# Changing a minibinder against a prolyl 4-hydroxylase domain protein

A histidine on a helix, beside strands rich in aromatic side chains, marks the binding site on this target, a prolyl 4-hydroxylase alpha subunit Fe(2+) 2OG dioxygenase domain-containing protein from Hyphomicrobiales.

Target sequence: MFWTKGERVYDPKVREAYNCKWVDEDLAGLTCGLIGRHEKTAIARERVEPMEIVCYPPGNGSERHLDGPHRSHSIVYFLNGGYGGGELAFDSGEVFRNLPVGSAVVWQNGPEAWHACLPITSGFKWIVVSWVRHAHALGAEREIHAQFRPKVEAESA

Starting minibinder, 64 residues: MKKIERYKDEDGNEYIDIKNKDGKNRPLYAYLRLRKSPVMRRLIKEVLGLSDEEIDEEEEEEEE

The predicted pose of the binder on its target:
């Protein structure tokens, strides 16, 4: 019926997705394994942030953004198909649509990793997002966040 | 479209390493079915409320 692993956030003035924190040690282990394979080193569990379940209803999406310089990698796990729109689209030209259920897209954060979730045109898109911090960023998260939040967004009112 | 490089990890999962296509768009991988992951099956069941039968029906689309 409802998710029970976290609280849904619902704000009718924002046309974003519904988000719910997801604490899942097995999924964090999978994230570590996938990233560690490509980095050829063990990934410390503490680098994996709490995950988020994200649900995009029709009309919703995510505007173009970067995930933040404190994060070394991002992973999107695709839980369902059968929706229209909702492409995971990168500025570099890659577009992921209608991936098989259980697929994951993994990318390294950097200035070329601008991406968006294009608007949902039908159905509902369900994903889990997992972020991995740089080891050097574990103690500096607050300052990194302040630098990453540009004043431009605060002035657009 | 030009050169698609496919890899298998040690668990047999297929993935595409998009970062090496033209030396551009590095750090991007796509795993196209984590079929050996009971974690993913459990996640789909818990989040979407699907039964094992419903998940198995989606996996059958990959056969043949």
């Amino acid at each position: 019926m409802f998710w029970t692993k976290g609280e849904r956030v619902y704000d009718p003035k924002v046309r974003e997705a519904y988000n719910c924190k997801w604490v899942d040690e097995d999924l964090a282990g999978l994230t570590c394994g996938l990233i560690g394979r490509h980095e050829k080193t063990a990934i410390a569990r503490e680098r994996v942030e709490p995950m988020e379940i994200v649900c995009y209803p029709p009309g919703n999406g995510s505007e173009r953004h970067l995930d933040g310089p404190h994060r070394s990698h991002s992973i999107v796990y695709f839980l369902n198909g059968g929706y229209g729109g909702g492409e995971l689209a990168f500025d570099s030209g890659e577009v992921f649509r209608n991936l098989p259920v259980g697929s994951a897209v993994v990318w390294q954060n950097g200035p070329e990793a601008w991406h968006a979730c294009l608007p949902i045109t039908s159905g509902f898109k369900w994903i889990v997002v997992s972020w991995v911090r740089h080891a050097h960023a574990l103690g500096a998260e607050r300052e990194i966040h302040a630098q990453f939040r540009p004043k431009v967004e605060a002035e657009s009112a | 479209m030009k050169k698609i490089e496919r890899y298998k990890d040690e668990d047999g999962n297929e993935y595409i390493d998009i970062k090496n296509k033209d030396g551009k768009n590095r750090p991007l991988y796509a795993y196209l079915r984590l079929r050996k992951s009971p974690v993913m099956r459990r996640l789909i069941k818990e989040v979407l409320g699907l039964s094992d039968e419903e998940i198995d029906e989606e996996e059958e689309e990959e056969e043949e």

All structures and binding outcomes here are computational predictions, not experimental observations. Each candidate changes the running best, which is initially the starting binder.

## Pro27→Asp + Arg42→Lys

Q: Will these changes let the binder engage the target more strongly?

A: No, predicted binding is about as strong. Binder Asp27 loses proline's backbone hydrogen bond to target Gln108 and sits near the like charges of Glu94 and Glu112. Lys42 keeps the salt bridge to target Asp26 but not Asp24. A new bridge from binder Lys2 to target Glu94 may compensate. The start remains the running best.

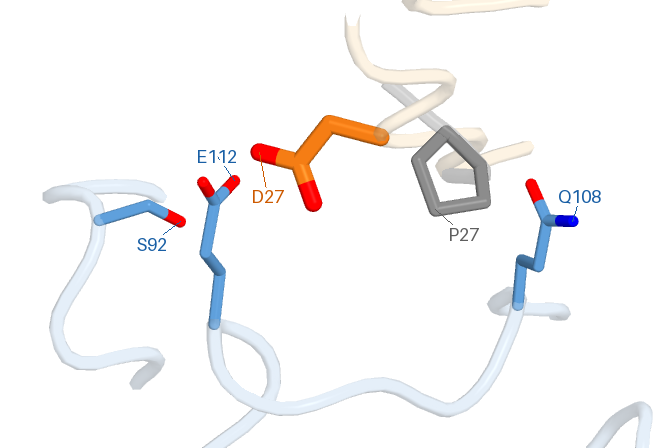
Pro27→Asp near target Ser92, Gln108 and Glu112, with the old side chain gray, the new one orange and target residues blue. Each close-up shows one of several predicted models, with close polar atoms joined by dashes; the text counts only contacts that most of the models share.

## Pro27→Ile + Leu34→His

Q: Does this pair make the binder less effective?

A: No, it is modelled as about equally effective, and is not kept. The binder shifts, losing backbone hydrogen bonds to target Gln108 and Gly102 and leucine's contact with Tyr77. The contacts do not explain this tolerance.

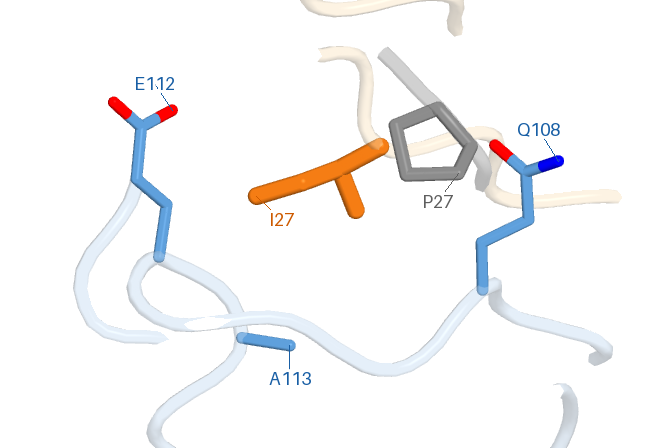
Pro27→Ile beside target Gln108, Glu112 and Ala113.

## Glu10→Tyr + Met40→Ser

Q: May I ask whether this pair is bad news for binding?

A: Yes, the prediction is bad news, and the binder cannot be placed reliably. Its Met40 normally rests against target Leu30, Tyr77 and Gly102, while its Glu10 has no lasting contact. Small, polar serine probably leaves that greasy patch uncovered, though neither change is tested alone.

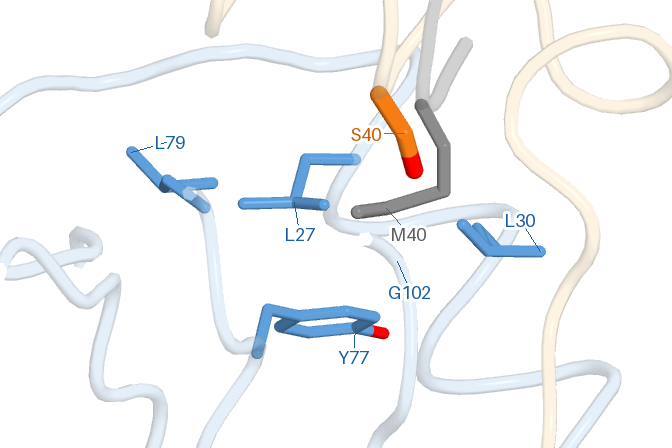
Met40→Ser among target Leu30, Tyr77 and Gly102.

## Pro27→Ile + Leu48→Trp

Q: I need a binder at least as good as the running best. Does this candidate clear that bar?

A: Yes, it is predicted to match it, but does not replace it. Binder Ile27 keeps the backbone bond to target Gln108 this time. On the first helix, bulky Trp48 trades target Leu79 and Trp126 for Gly81 while staying against Asn80.

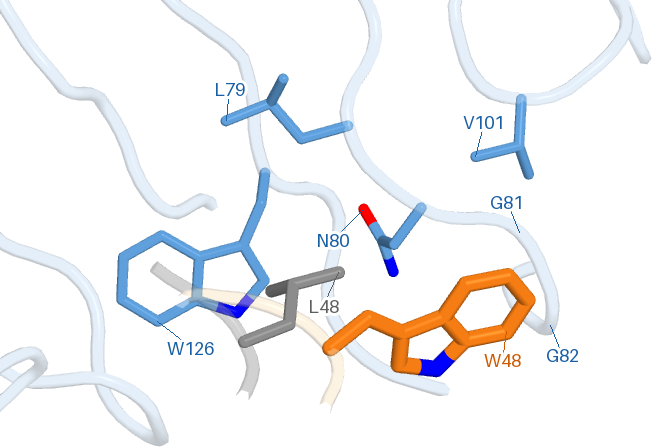
Leu48→Trp near target Leu79, Asn80, Gly81 and Trp126.

## Tyr31→Phe + Leu34→Ser

Q: Will this pair strengthen the binder's hold?

A: No, the computed hold is similar. Lacking a hydroxyl, binder Phe31 loses the hydrogen bond to target His38 but still lies against Leu34 and Val106. Ser34 gives up target Tyr77 and the Gly102 backbone bond. A new hydrogen bond from binder Tyr29 to target Glu39 may offset this.

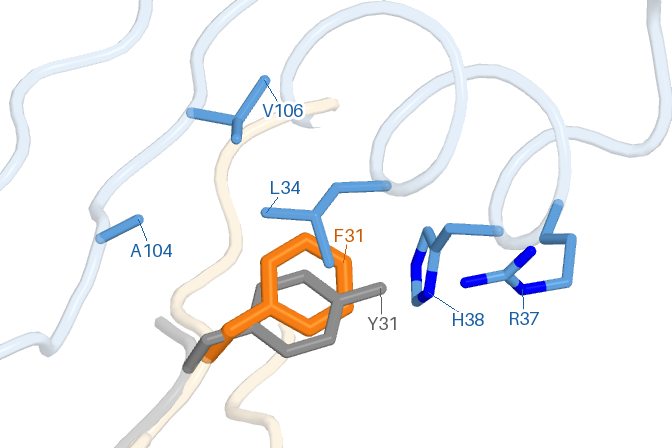
Tyr31→Phe beside target Leu34, His38 and Val106.

## Ser37→Asp + Leu48→Phe

Q: Do these changes render the binder less effective?

A: No, expected binding is about equal. In a binder loop, Asp37 settles against target Leu30, which serine only grazes. Phe48 retains target Asn80 and Trp126 but loses Leu79, so gains and losses may cancel.

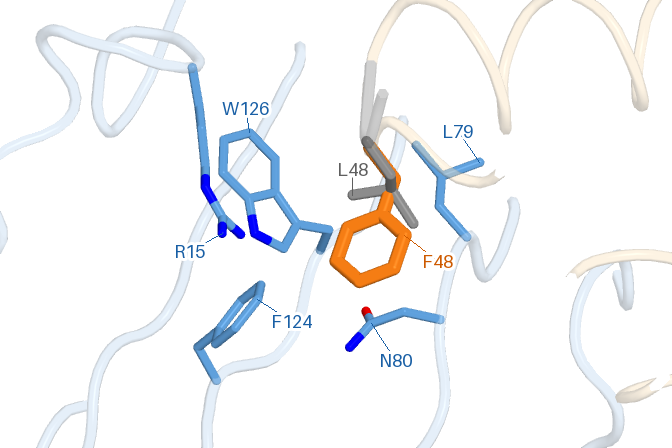
Leu48→Phe near target Leu79, Asn80 and Trp126.

## Glu10→Trp + Tyr31→Leu

Q: Is this candidate bad news for binding?

A: No, the prediction is neither good nor bad. Binder Trp10 leans on target Arg37, which loses its salt bridge to binder Asp9. Leu31 drops tyrosine's side-chain contacts yet keeps the backbone bond to target Ala104, suggesting that the ring is dispensable here.

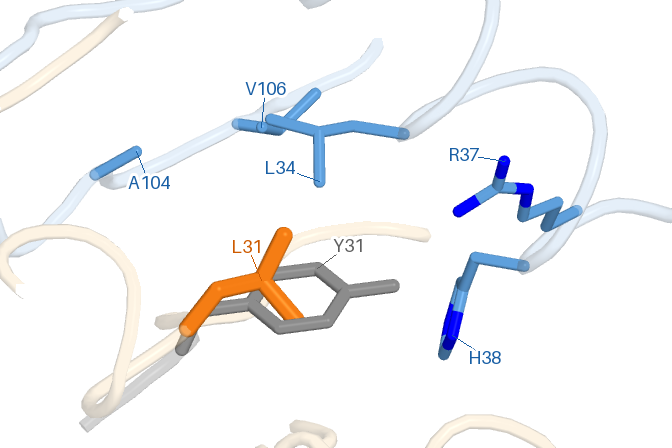
Tyr31→Leu among target Leu34, His38, Ala104 and Val106.

## Asp9→Glu + Tyr29→Glu

Q: Is this candidate at least as good as the running best?

A: No, it is predicted to fall short, with no dependable placement. In the running best, Tyr29 lies against target His38 and Val106 and bonds to the Val106 backbone, while Asp9 pairs with target Arg37. A charge against valine is plausibly costly, but either change could contribute.

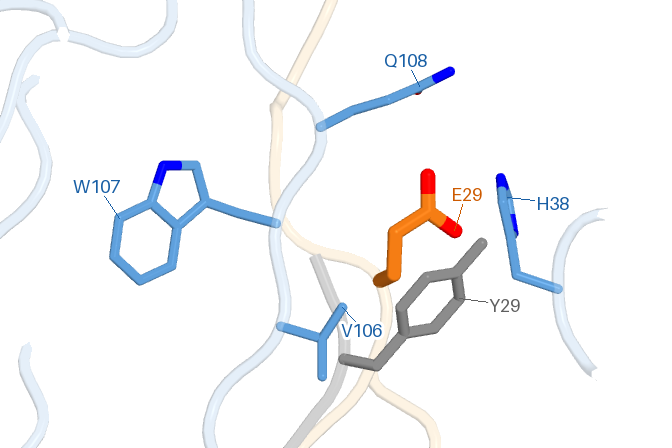
Tyr29→Glu beside target His38, Val106 and Trp107.

## Asn25→Ser + Leu48→Tyr

Q: Will the binder engage more strongly with these changes?

A: No, about as strongly in the model. Binder position 25 goes from marginal contact to nothing steady. Tyr48 touches target Asn80 and Trp126 but, like the other aromatic replacements, loses Leu79.

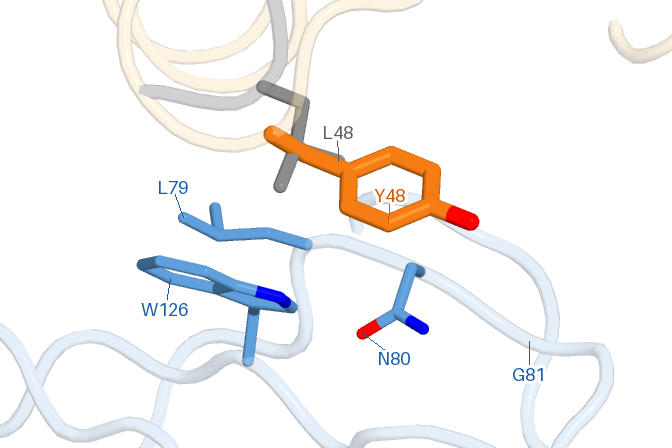
Leu48→Tyr near target Leu79, Asn80 and Trp126.

## Asn25→Pro + Val39→Ala

Q: Does this pair weaken the binder?

A: No, predicted binding is level, and the start is still the running best. Binder Pro25 finds no stable partner. The shorter Ala39 reaches target Asp26 but no longer Leu27, apparently at little cost.

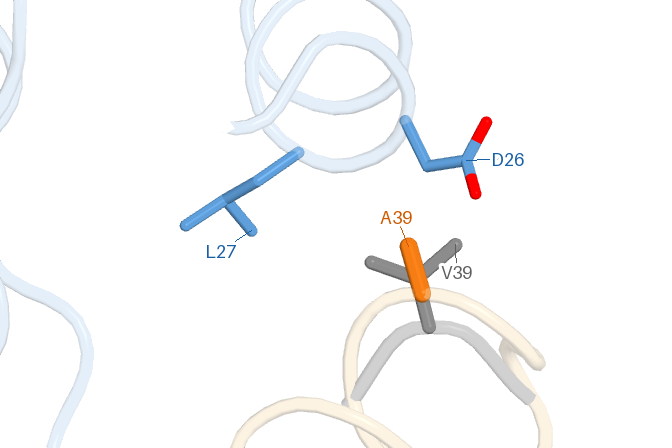
Val39→Ala beside target Asp26 and Leu27.

## Lys19→Arg + Leu28→Met

Q: Might these changes be bad news for binding?

A: No, they are predicted to be good news, and both are carried forward. Binder Met28 occupies leucine's pocket, formed by target Phe90, Glu94, Phe96 and Trp107. Neither residue at binder position 19 holds a steady contact. Flexible methionine may fit the aromatic walls better, but the unchanged partners leave the cause open.

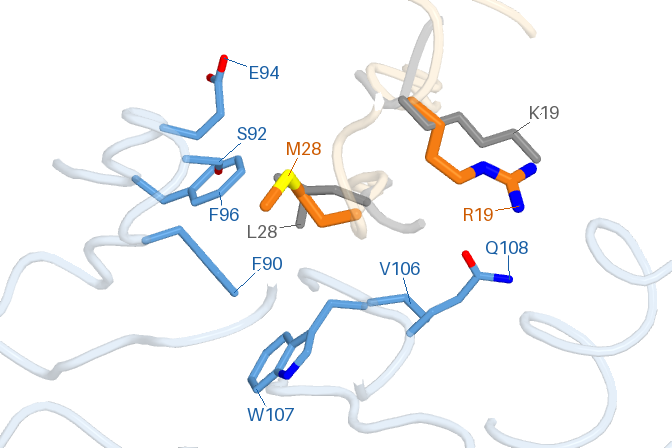
Lys19→Arg + Leu28→Met with target Phe90, Glu94, Phe96 and Trp107.

## Asn25→Pro + Pro27→Met

Q: I need to equal the running best at least. Does this candidate manage it?

A: Yes, it far surpasses it in predicted binding and becomes the running best. The binder shifts. Met27 enters the pocket of target Phe90, Glu94, Phe96 and Trp107, and its backbone bonds to His38. Pro25 now rests on target His38 and Glu39, and binder Arg26 inherits Pro27's backbone bond to target Gln108.

The binder's third strand appears to slide by one residue. Pro25 brings no gain in its earlier pairing, so it may need the methionines, but no change is isolated.

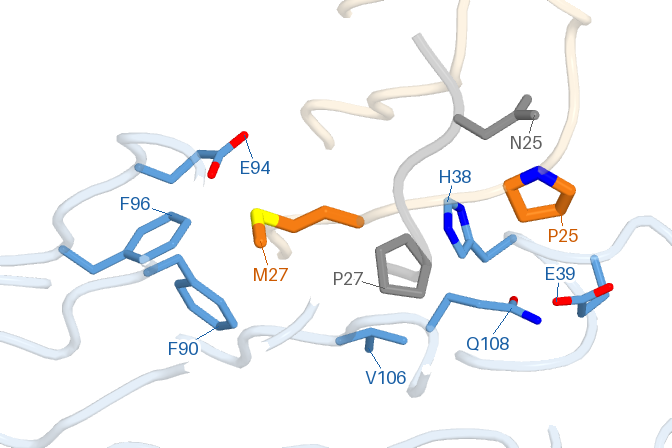
Asn25→Pro + Pro27→Met near target His38, Glu39, Phe90 and Phe96, with the old binder laid onto the new pose.

## Arg26→Pro + Leu34→Phe

Q: Does this pair leave the binder less effective?

A: Yes, far less effective by prediction. Binder Pro26 loses arginine's bonds to target His38, Ser92, Glu94 and Gln108, touching Glu112 instead. Phe34 leaves target Val101 for Leu34, Tyr77, Gly102 and Ala104, and several starting contacts return as the binder shifts. Proline lacks a backbone NH and may disrupt the new strand pairing.

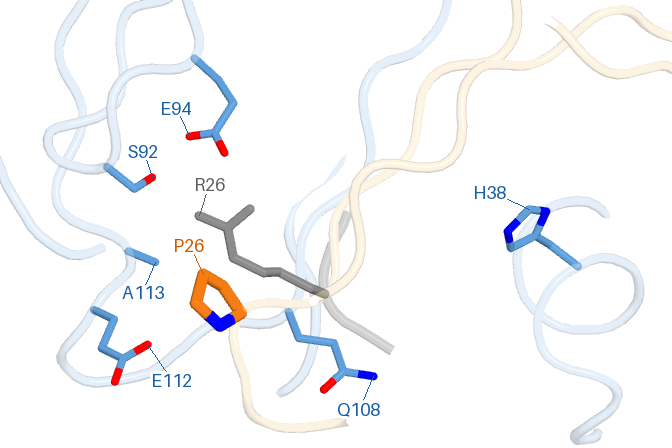
Arg26→Pro among target His38, Glu94, Gln108 and Glu112.

## Arg26→Ile + Glu58→Ile

Q: Will these isoleucines let the binder engage more strongly?

A: Yes, modelled binding is stronger, and both join the running best. Binder Ile26 keeps the backbone bond to target Gln108 while shedding arginine's other bonds; its branched side chain generally suits strands. On the second helix, Ile58 sits against target Val101, which glutamate only brushes. Either change could supply the gain.

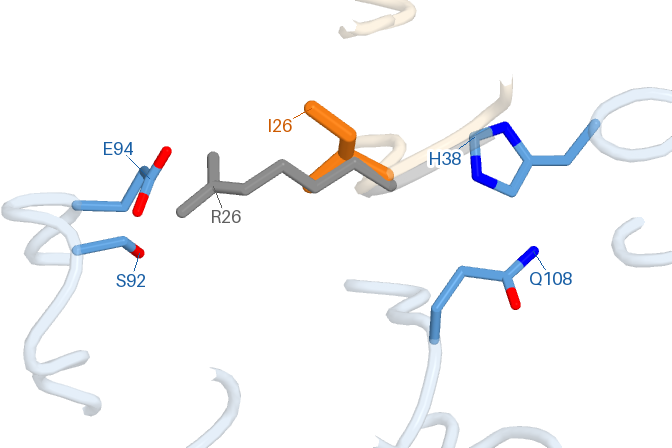
Arg26→Ile near target His38, Ser92, Glu94 and Gln108.

## Ile44→Arg + Leu48→Phe

Q: May I ask if this candidate is bad news?

A: Yes, very bad news for predicted binding. Binder Ile44 covers target Leu79 and Val101, whereas Arg44 only skims Leu79. Phe48 keeps target Trp126 but loses Leu79 and Asn80. Since Phe48 is tolerated in an earlier background, charge on this hydrophobic patch is the likelier cause.

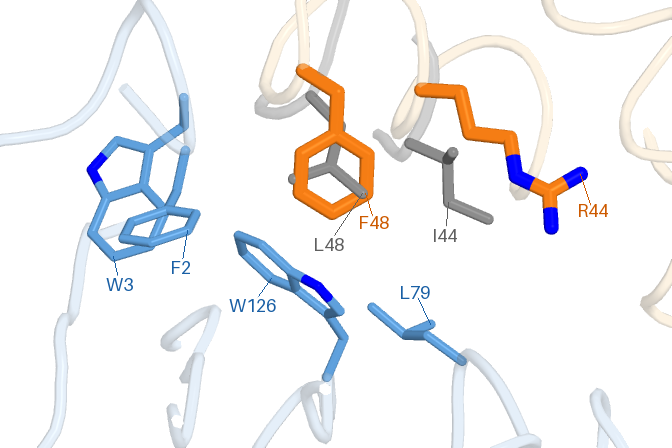
Ile44→Arg + Leu48→Phe near target Leu79 and Trp126, with the old binder laid onto the new pose.

## Ile26→Thr + Ala30→Leu

Q: Does this candidate reach the bar set by the running best?

A: No, it is computed to fall far short. Binder Thr26 loses the backbone bond to target Gln108, and Leu30 exchanges the one to target Ala104 for contact with Leu99. Threonine normally suits strands, so the larger leucine may be prying the pairing apart, though the effects cannot be separated.

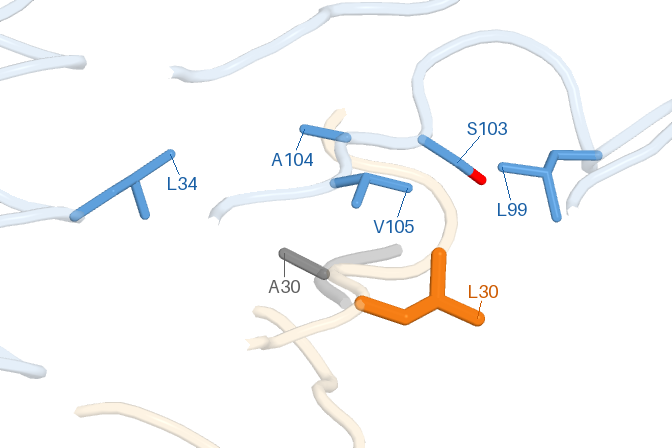
Ala30→Leu beside target Leu99, Ala104 and Val105.

## Ile26→Pro + Arg33→Gln

Q: Do these changes make the binder less effective?

A: Yes, expected binding is far weaker. Binder Pro26 loses the bond to target Gln108. Gln33, replacing an unengaged arginine, merely grazes target Pro100 through Ser103. The binder shifts and starting contacts reappear, again suggesting that proline here disfavors the newer alignment.

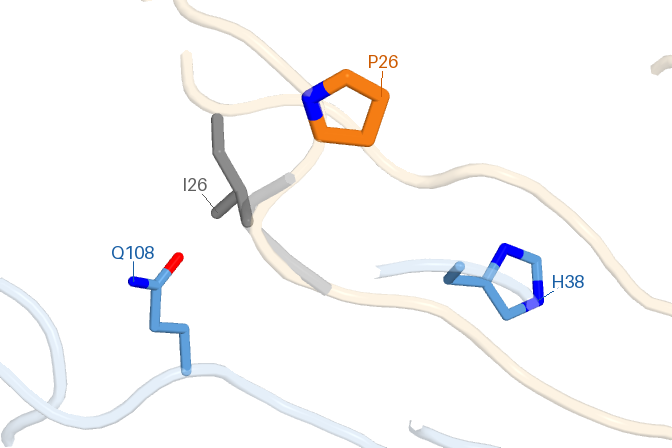
Ile26→Pro near target His38 and Gln108.

## The overall best and what this target wants

The overall best carries Lys19→Arg + Asn25→Pro + Arg26→Ile + Pro27→Met + Leu28→Met + Glu58→Ile. It is predicted to bind far better than the start, with a confidently modelled interface.

Final sequence: MKKIERYKDEDGNEYIDIRNKDGKPIMMYAYLRLRKSPVMRRLIKEVLGLSDEEIDEIEEEEEE

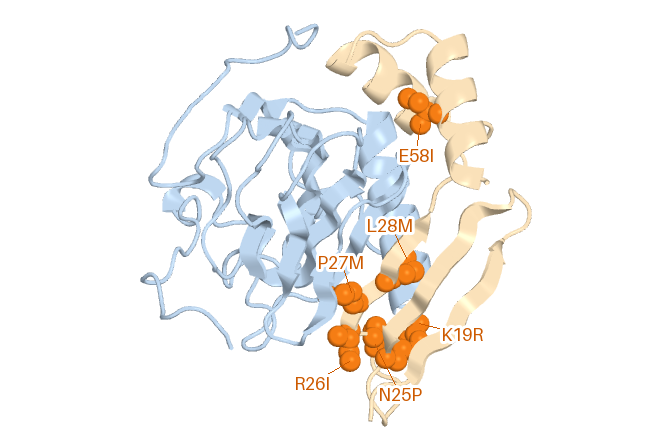
The final complex, with the target pale blue, the binder pale orange and side chains that differ from the start as orange spheres.

The predictions favor a binder strand whose backbone at positions 26, 28 and 30 pairs with target Gln108, Val106 and Ala104. Isoleucine suits position 26, and small alanine suits 30. In this alignment, flexible, hydrophobic Met27 fills the target's aromatic pocket, Met28 covers target Leu34, His38 and Val106, and Pro25 meets target His38 and Glu39.

They also favor nonpolar side chains at binder helix positions 40, 43, 44, 47 and 48, over target Leu27, Leu30, Tyr77, Leu79 and Trp126, with isoleucine at 58 against target Val101. Aromatic rings at 48 show no advantage over leucine.

On the evidence of paired changes, the predictions argue against proline at binder position 26, threonine there together with bulk at 30, a small polar residue at 40, and charge at 44 or facing target Val106.